# Single swaps in a nanobody against the Lon N-terminal domain

The target is the N-terminal domain of Lon protease 1 from *Hydrogenovibrio crunogenus*.

Target sequence: VFVLALRDVVVFPGMVVPLFVGRPKSMNALNAAMKEDKQIFLVTQKNATEETPTIDNLYQTGVMANILQLLKLPDGTLKVLVEGVKRFELLALNDEENFLTGDIQQVESDEQLDNDGVVLVRTIQERFQDYAALKKKIPSEVLKSVQKITDPNRLVDTISANLKLGIEEKQTLLEILTINDRLEHILKTIETEI

Starting nanobody, numbered sequentially rather than by an antibody scheme: EVQLVESGGGLVQPGRSLTLSCAASGFTVSSYVMGWYRQAPGKQRELVAAISSGGTNYIDSVRGRFTISRDNAKNSIYLQMNSLRPEDTALYYCARGPVYDSASGDYDYWGQGTQVTVSS

The two are predicted to dock like this:
């Protein structure tokens, strides 16, 4: 699959985000993906200043994304609107002449909630409302969506995308595989941020 | 401290040339999209030229007349302006754009500007 290494953002499933892309291999990967299935694998760099990432410079878990729109900006960079879909692990990184490709493996992230998990979902929804009231940068549509989401995986990923956290903290949330652990971790994170 | 300092503006006759310079400090110019913008009286600031690792780009009205370049050893960018016209009269700004492959697309630091006036 085509790979786009990101410097300052962790993309979660369900997240829609504009990206500004200027590295030649990254632009070539986007253009090639547009001619095929309009999908690209997004993975965050461990060191944001690395110009030529290798597999050791990338986090292991990323997100396959759909390319929704691609626009060339006047300064020669690309603005691309992406939507994260599913978690994958990066097994190998291949430096082709014009772009990066990767071997990826789907990550199983779904589990059934236990009764404690159902209580945690309600608590997290309430605590996120408190968080949003303090930070004031959370769009009202996100607040409404969080209150209506019934799928715990979508709930946690939506909240994770909208918390104001550093890259390492966001990446930790992306990498937690079991839904019960993810619920516990995100509640603790929200409470720390309040 | 990030700083951008423009120089090289002045009064010139139509058809002549000027070279603008932008000395950067507090960051490495090669890690960013760098741009020259201009603002004519009564108009909004507009991109003129940009330089990145992917090459250079120009607005149509200056293509073929202006050349943006970068000197990494001096941590500077330049705008060579040839065949100047009265409509090129503006305050010219050097600006630092986004780091590549990121969610941030804004130009975040701006110089004070250098005036270019093209008239008889």
């Amino acid at each position: 699959v085509f790979v786009l290494a990101l410097r300052d953002v962790v993309v979660f499933p369900g997240m829609v985000v504009p990206l500004f892309v200027g590295r030649p291999k990254s632009m070539n990967a986007l253009n090639a993906a547009m001619k095929e299935d309009k999908q690209i694998f997004l993975v965050t760099q461990k060191n944001a200043t690395e110009e030529t990432p290798t597999i050791d410079n990338l986090y292991q878990t990323g997100v396959m994304a759909n390319i929704l729109q691609l626009l060339k900006l006047p300064d020669g960079t690309l603005k691309v609107l992406v939507e994260g879909v599913k978690r994958f692990e990066l097994l190998a990184l291949n430096d082709e002449e014009n772009f990066l490709t990767g071997d990826i493996q789907q990550v199983e992230s779904d589990e059934q909630l236990d009764n404690d998990g159902v209580v945690l979902v309600r608590t997290i929804q309430e605590r996120f409302q408190d968080y949003a009231a303090l930070k004031k940068k959370i769009p009202s549509e996100v607040l409404k969506s969080v209150q209506k989401i019934t799928d715990p995986n979508r709930l946690v990923d939506t909240i994770s995308a909208n918390l104001k956290l550093g890259i390492e903290e966001k990446q930790t949330l992306l990498e937690i595989l079991t839904i019960n652990d993810r619920l516990e971790h995100i509640l603790k994170t929200i409470e720390t941020e309040i | 401290e990030v700083q951008l300092v423009e120089s090289g503006g002045g009064l010139v006759q139509p058809g002549r040339s000027l070279t603008l310079s932008c000395a950067a400090s507090g960051f490495t110019v090669s890690s960013y999209v760098m741009g020259w913008y201009r603002q004519a009286p009564g108009k909004q600031r507009e991109l003129v030229a940009a330089i990145s690792s992917g090459g250079t780009n120009y607005i149509d009205s200056v293509r073929g007349r202006f050349t943006i370049s970068r000197d990494n050893a001096k941590n500077s960018i330049y705008l060579q302006m040839n065949s100047l016209r009265p409509e090129d009269t503006a305050l010219y700004y050097c600006a630092r754009g986004p780091v590549y492959d990121s969610a941030s697309g804004d130009y975040d630091y701006w110089g004070q500007g250098t005036q270019v006036t093209v008239s008889s």

All structures and outcomes here are computed predictions, with no measured affinity behind them.

## 1. V99L

The short version for V99L, in the binder's CDR3, is no predicted change in binding. Leucine rests against the target's Arg7 just as valine does. Nearby, binder Ser31 and Ser104 gain hydrogen bonds to target Arg7 and Asp8 respectively, while binder Tyr100 loses its backbone bond to Arg7. These shifts appear to bring no net benefit, and the starting sequence remains the working design.

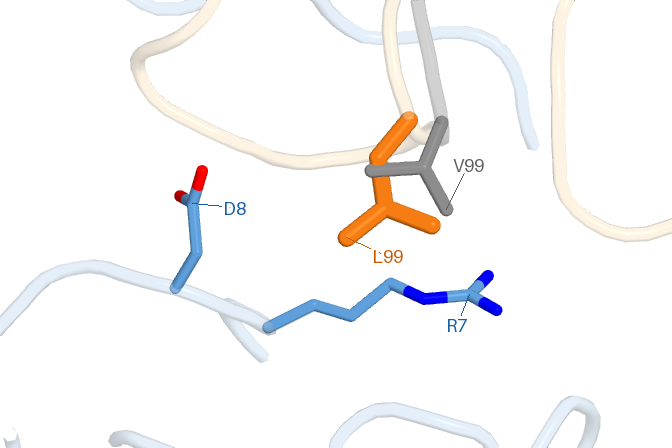
V99L beside Arg7 and Asp8, with the old side chain in gray, the new one in orange and target residues in blue. Only one of the repeated predictions is pictured each time, with dashes for its possible hydrogen bonds; only those that persist from model to model count as bonds in the text.

## 2. D101L

Predicted binding strength for the D101L variant is far lower than for the working design. In CDR3, Asp101 forms a salt bridge with target Arg23 and hydrogen-bonds to target Ser26 and the backbone of Gly22 and Arg23. Its own backbone pairs with that of target Arg7 and Phe20. Leucine branches like aspartate but has no charge or side-chain acceptors, which probably explains why this variant cannot be placed reliably on the target. Asp101 stays.

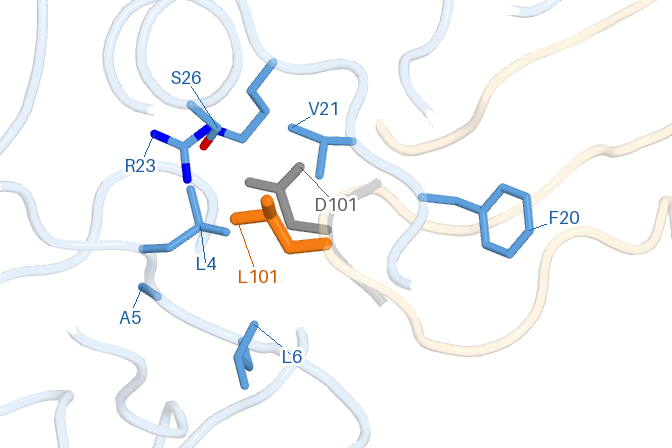
D101L among target residues including Leu4, Phe20, Val21, Arg23 and Ser26.

## 3. D101Y

Modelled binding with D101Y worsens sharply. Tyrosine can hydrogen-bond, but its neutral hydroxyl sits at the end of a bulky ring, presumably a poor substitute for a compact carboxylate beside target Arg23 and Ser26. The complex is again too uncertain for new contacts to be assigned, and the swap is discarded.

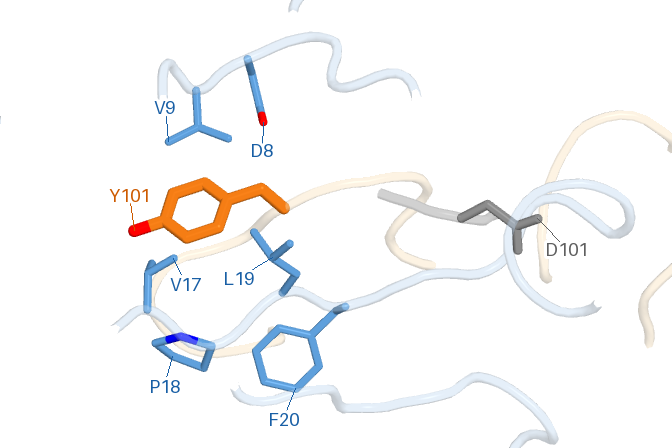
D101Y near target Asp8, Val9 and Val17 to Phe20, with the old binder laid onto the new pose.

## 4. V99M

V99M is expected to leave the nanobody about as good a binder as before. Methionine, like valine, lies against target Arg7. Binder Gly54 gains a backbone hydrogen bond with target Gly22, and binder Tyr100 gains a bond to target Glu51, yet neither registers in the outcome. A longer, flexible side chain seems to add little here, so the working design is unchanged.

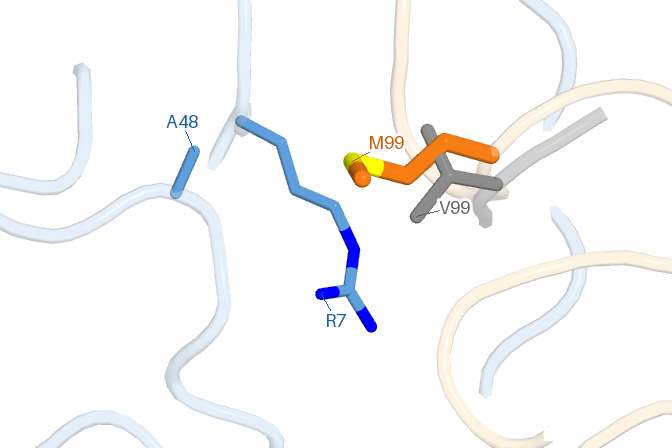
V99M beside target Arg7 and Ala48.

## 5. V99Y

For V99Y, the prediction in brief is better binding. Tyrosine preserves the contact with target Arg7 and extends it to Asp8, while the neighbouring binder Pro98 comes to rest on target Phe20. An aromatic ring offers arginine a broad, flat surface, which may supply something that leucine and methionine do not. Tyr99 enters the working design.

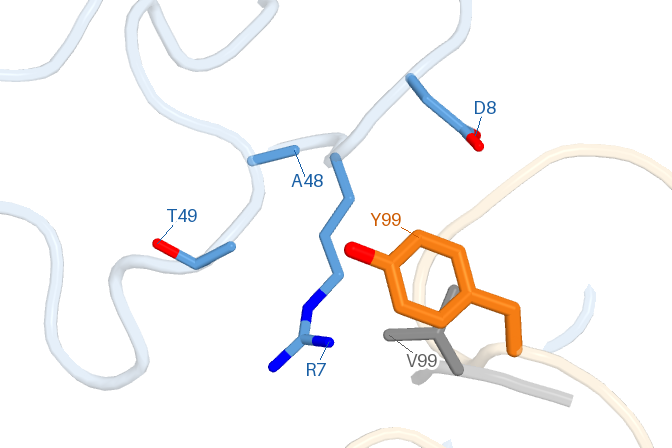
V99Y with target Arg7, Asp8, Ala48 and Thr49.

## 6. Y100F

Computed binding strength for the Y100F variant is lower than for the working design. Tyr100, in CDR3, touches target Arg7, Gly22 and Arg23. Phenylalanine, lacking the hydroxyl, still meets Gly22 and Arg23 but trades the packing on Arg7 for a backbone hydrogen bond. The recently acquired contacts of binder Pro98 with target Phe20 and binder Tyr99 with target Asp8 also disappear. These losses may outweigh gains such as a bond from binder Ser31 to target Glu51. The swap is dropped.

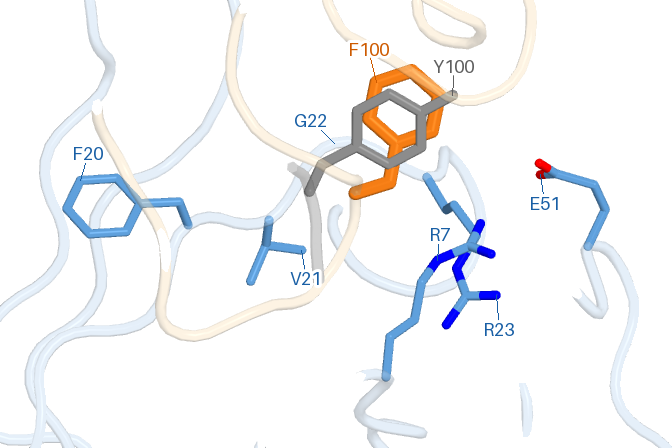
Y100F with target Arg7, Phe20 to Arg23 and Glu51.

## 7. Y100I

Predicted binding with Y100I improves. Isoleucine keeps tyrosine's contacts with target Gly22 and Arg23 and makes a backbone hydrogen bond to Arg7. Phenylalanine does the same, so that bond alone cannot account for the gain. More plausibly, a smaller aliphatic side chain fits this spot without costing its neighbours their contacts. Ile100 is carried forward alongside Tyr99.

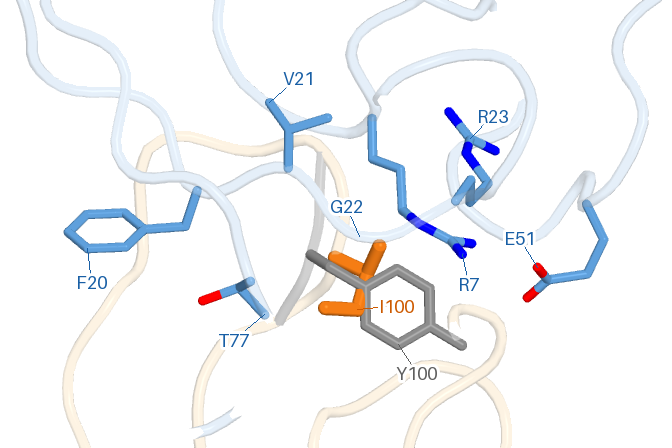
Y100I with target Arg7, Phe20 to Arg23, Glu51 and Thr77.

## 8. Y99L

In the model, Y99L probably leaves the nanobody a weaker binder. Leucine still touches target Arg7 and Asp8, but loses the hydrogen bond that Tyr99 here makes to the backbone of target Ala48. Binder Ile100 also gives up its backbone bond to Arg7, although binder Ser31 gains one. The result tentatively suggests that tyrosine's reach and polar tip are useful, and Tyr99 is retained.

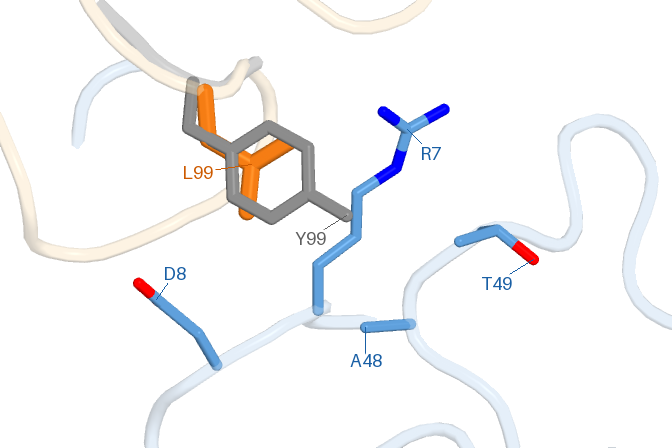
Y99L beside target Arg7, Asp8, Ala48 and Thr49.

## 9. V33A

The short version for V33A, in CDR1, is better predicted binding. Valine presses against target Asp75, whereas alanine only grazes Asp75 and Thr77. Binder Ser53 meanwhile gains a hydrogen bond to the backbone of target Gly22. Trimming a hydrophobic group beside a carboxylate may relieve crowding or leave the charge better solvated. Ala33 joins the working design.

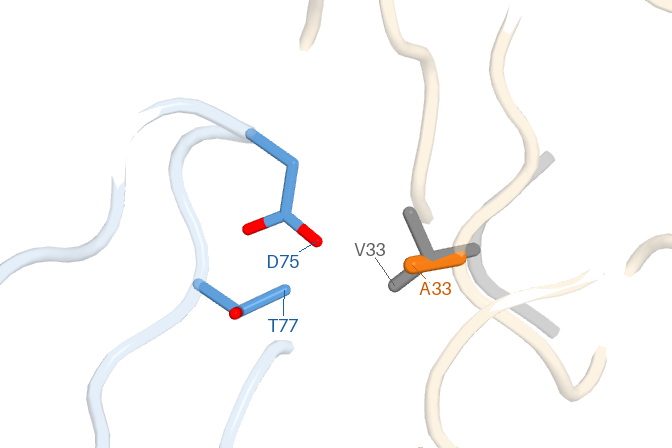
V33A opposite target Asp75 and Thr77.

## 10. D101Y

Predicted binding strength for the D101Y variant, now made alongside Ala33, Tyr99 and Ile100, falls far below that of the working design. Before the swap, Asp101 still holds its salt bridge to target Arg23 and the surrounding hydrogen bonds. Afterwards, no trustworthy arrangement of the complex emerges. Gains elsewhere apparently cannot compensate for this aspartate, which is kept.

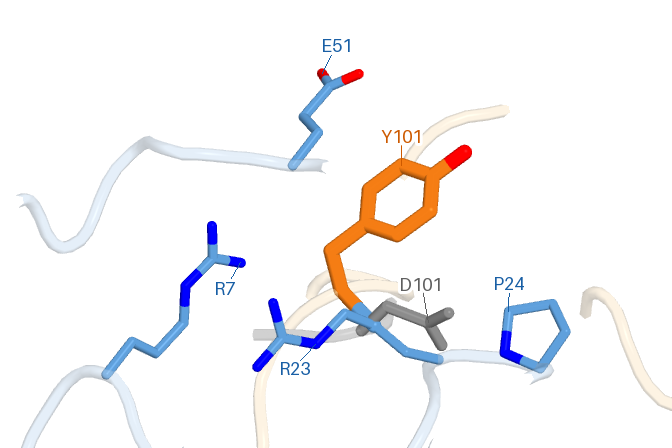
D101Y near target Arg7, Arg23, Pro24 and Glu51, with the old binder laid onto the new pose.

## 11. I100G

Computed binding with I100G worsens greatly. The backbone hydrogen bond to target Arg7 survives, but glycine has no side chain to lay against target Gly22 and Arg23. Binder Pro98 also parts from target Phe20, and binder Tyr99 exchanges target Asp8 for Ala48 and Thr49. Lost packing and a more flexible loop next to binder Asp101 are both plausible causes. Ile100 stays.

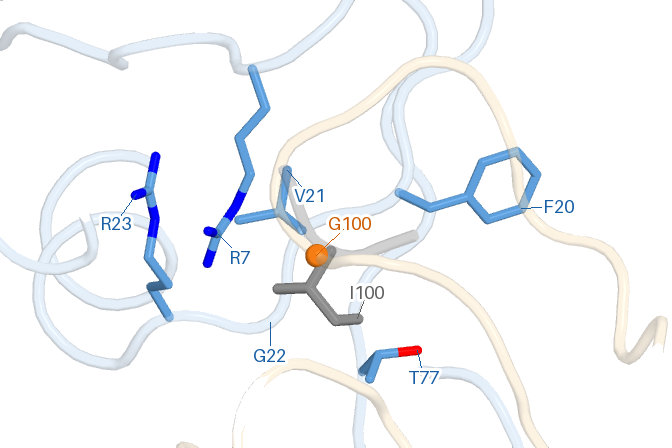
I100G with target Arg7, Phe20 to Arg23 and Thr77.

## 12. N57I

N57I, in CDR2, is predicted to leave the nanobody a weaker binder. Asparagine touches target Asp75, and isoleucine touches both Asp75 and Gly76, while binder Ile100 gains contact with target Thr77. The added contacts do not explain the decline. A polar amide may simply be a better neighbour for the charged Asp75, and Asn57 is retained.

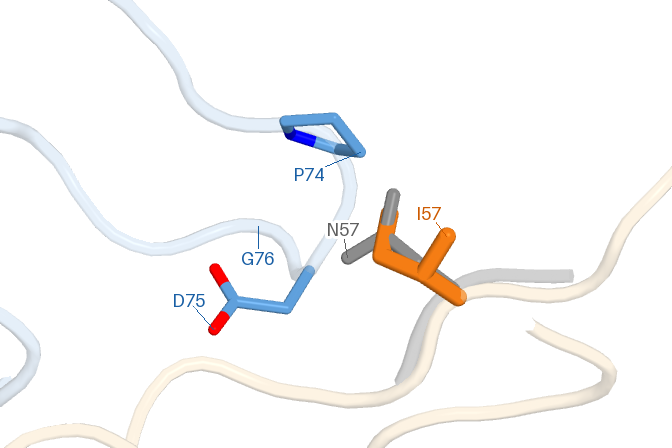
N57I beside target Pro74, Asp75 and Gly76.

## 13. Y99E

For Y99E, the prediction amounts to little or no change in binding. Glutamate lies against target Arg7 and Asp8, as tyrosine does, but brings its negative charge close to that of Asp8. Attraction to Arg7 may offset this repulsion, and binder Ser53 and Ser102 also switch hydrogen-bond partners. A ring therefore seems dispensable if a suitable polar group takes its place. With no clear gain, the working design keeps Tyr99.

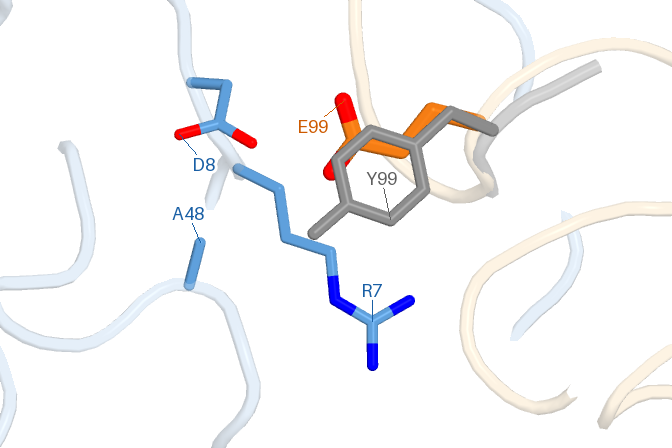
Y99E with target Arg7, Asp8 and Ala48.

## 14. G54W

Modelled binding strength for the G54W variant is much lower than for the working design. Gly54, in CDR2, pairs its backbone with that of target Gly22. Tryptophan preserves this bond and adds contact with target Pro24 and Met27, although binder Ser102 loses its bond to target Asp8. These changes hardly explain so large a drop. The bulky ring may strain a close approach, or the loop may need glycine's backbone freedom. The swap is rejected.

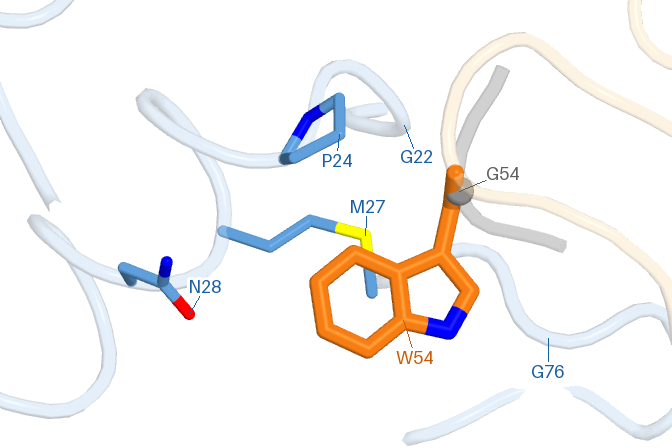
G54W among target Gly22, Pro24, Met27, Asn28 and Gly76.

## 15. I100L

Binding with I100L is predicted to improve. Leucine retains the backbone bond to target Arg7 and the contact with Gly22, but no longer leans on Arg23. Binder Tyr99 bonds to the backbone of target Ala48, and the backbone of binder Ala103 to target Asp8, while binder Ser53 and Ser102 lose hydrogen bonds. This exchange offers no clear explanation, though moving the branch point away from the backbone may let the loop settle better. Leu100 is adopted.

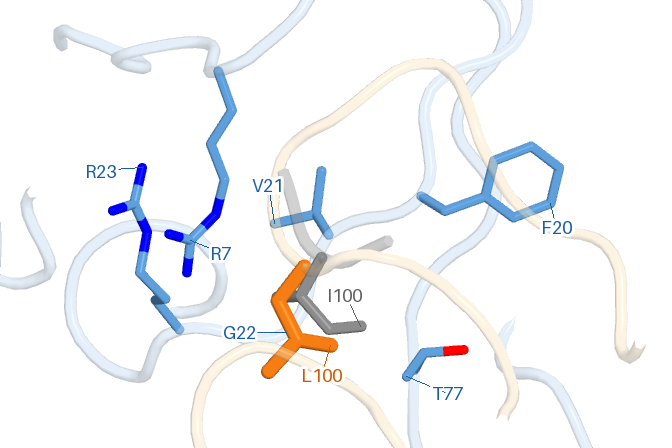
I100L with target Arg7, Phe20 to Arg23 and Thr77.

## The final design and what the target favors

The best design overall combines V33A, V99Y and Y100L, the last reached by way of isoleucine. It is predicted to bind far better than the starting nanobody, and its interface is modelled with confidence.

Final sequence: EVQLVESGGGLVQPGRSLTLSCAASGFTVSSYAMGWYRQAPGKQRELVAAISSGGTNYIDSVRGRFTISRDNAKNSIYLQMNSLRPEDTALYYCARGPYLDSASGDYDYWGQGTQVTVSS

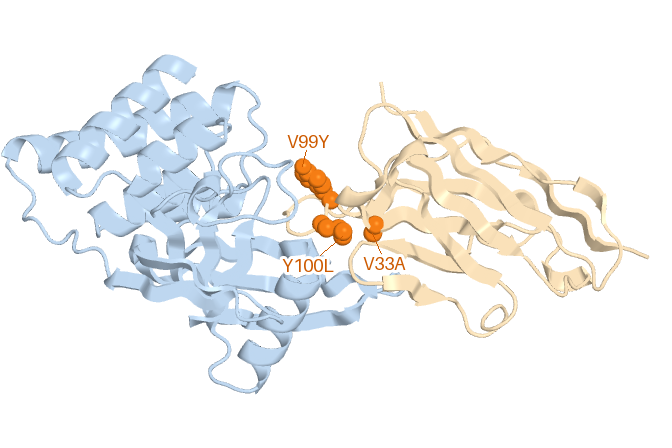
The final complex, with the target in pale blue, the binder in pale orange and side chains that differ from the start as orange spheres.

The predictions favor an interface carried by CDR3 and anchored by binder Asp101, whose carboxylate suits the site formed by target Gly22, Arg23 and Ser26. Beside it, binder position 100 does best with a medium aliphatic side chain against target Gly22, leucine ahead of isoleucine and both ahead of the aromatic residues tried. Position 99, facing target Arg7, favors a long side chain with a polar end: tyrosine, with glutamate about level.

Around target Asp75, the models prefer a small alanine at binder position 33 and a polar asparagine at 57. Binder Leu47, Ala50 and Tyr107 also contact this patch, although their alternatives are untested. Binder position 54, whose backbone meets target Gly22, fares much better as glycine than as tryptophan.

The swaps to avoid, according to the predictions, are leucine or tyrosine at binder position 101, glycine or phenylalanine at 100, isoleucine at 57 and tryptophan at 54. The last two add contacts and still weaken predicted binding, which suggests that this target rewards side chains of suitable size and polarity more than extra contact.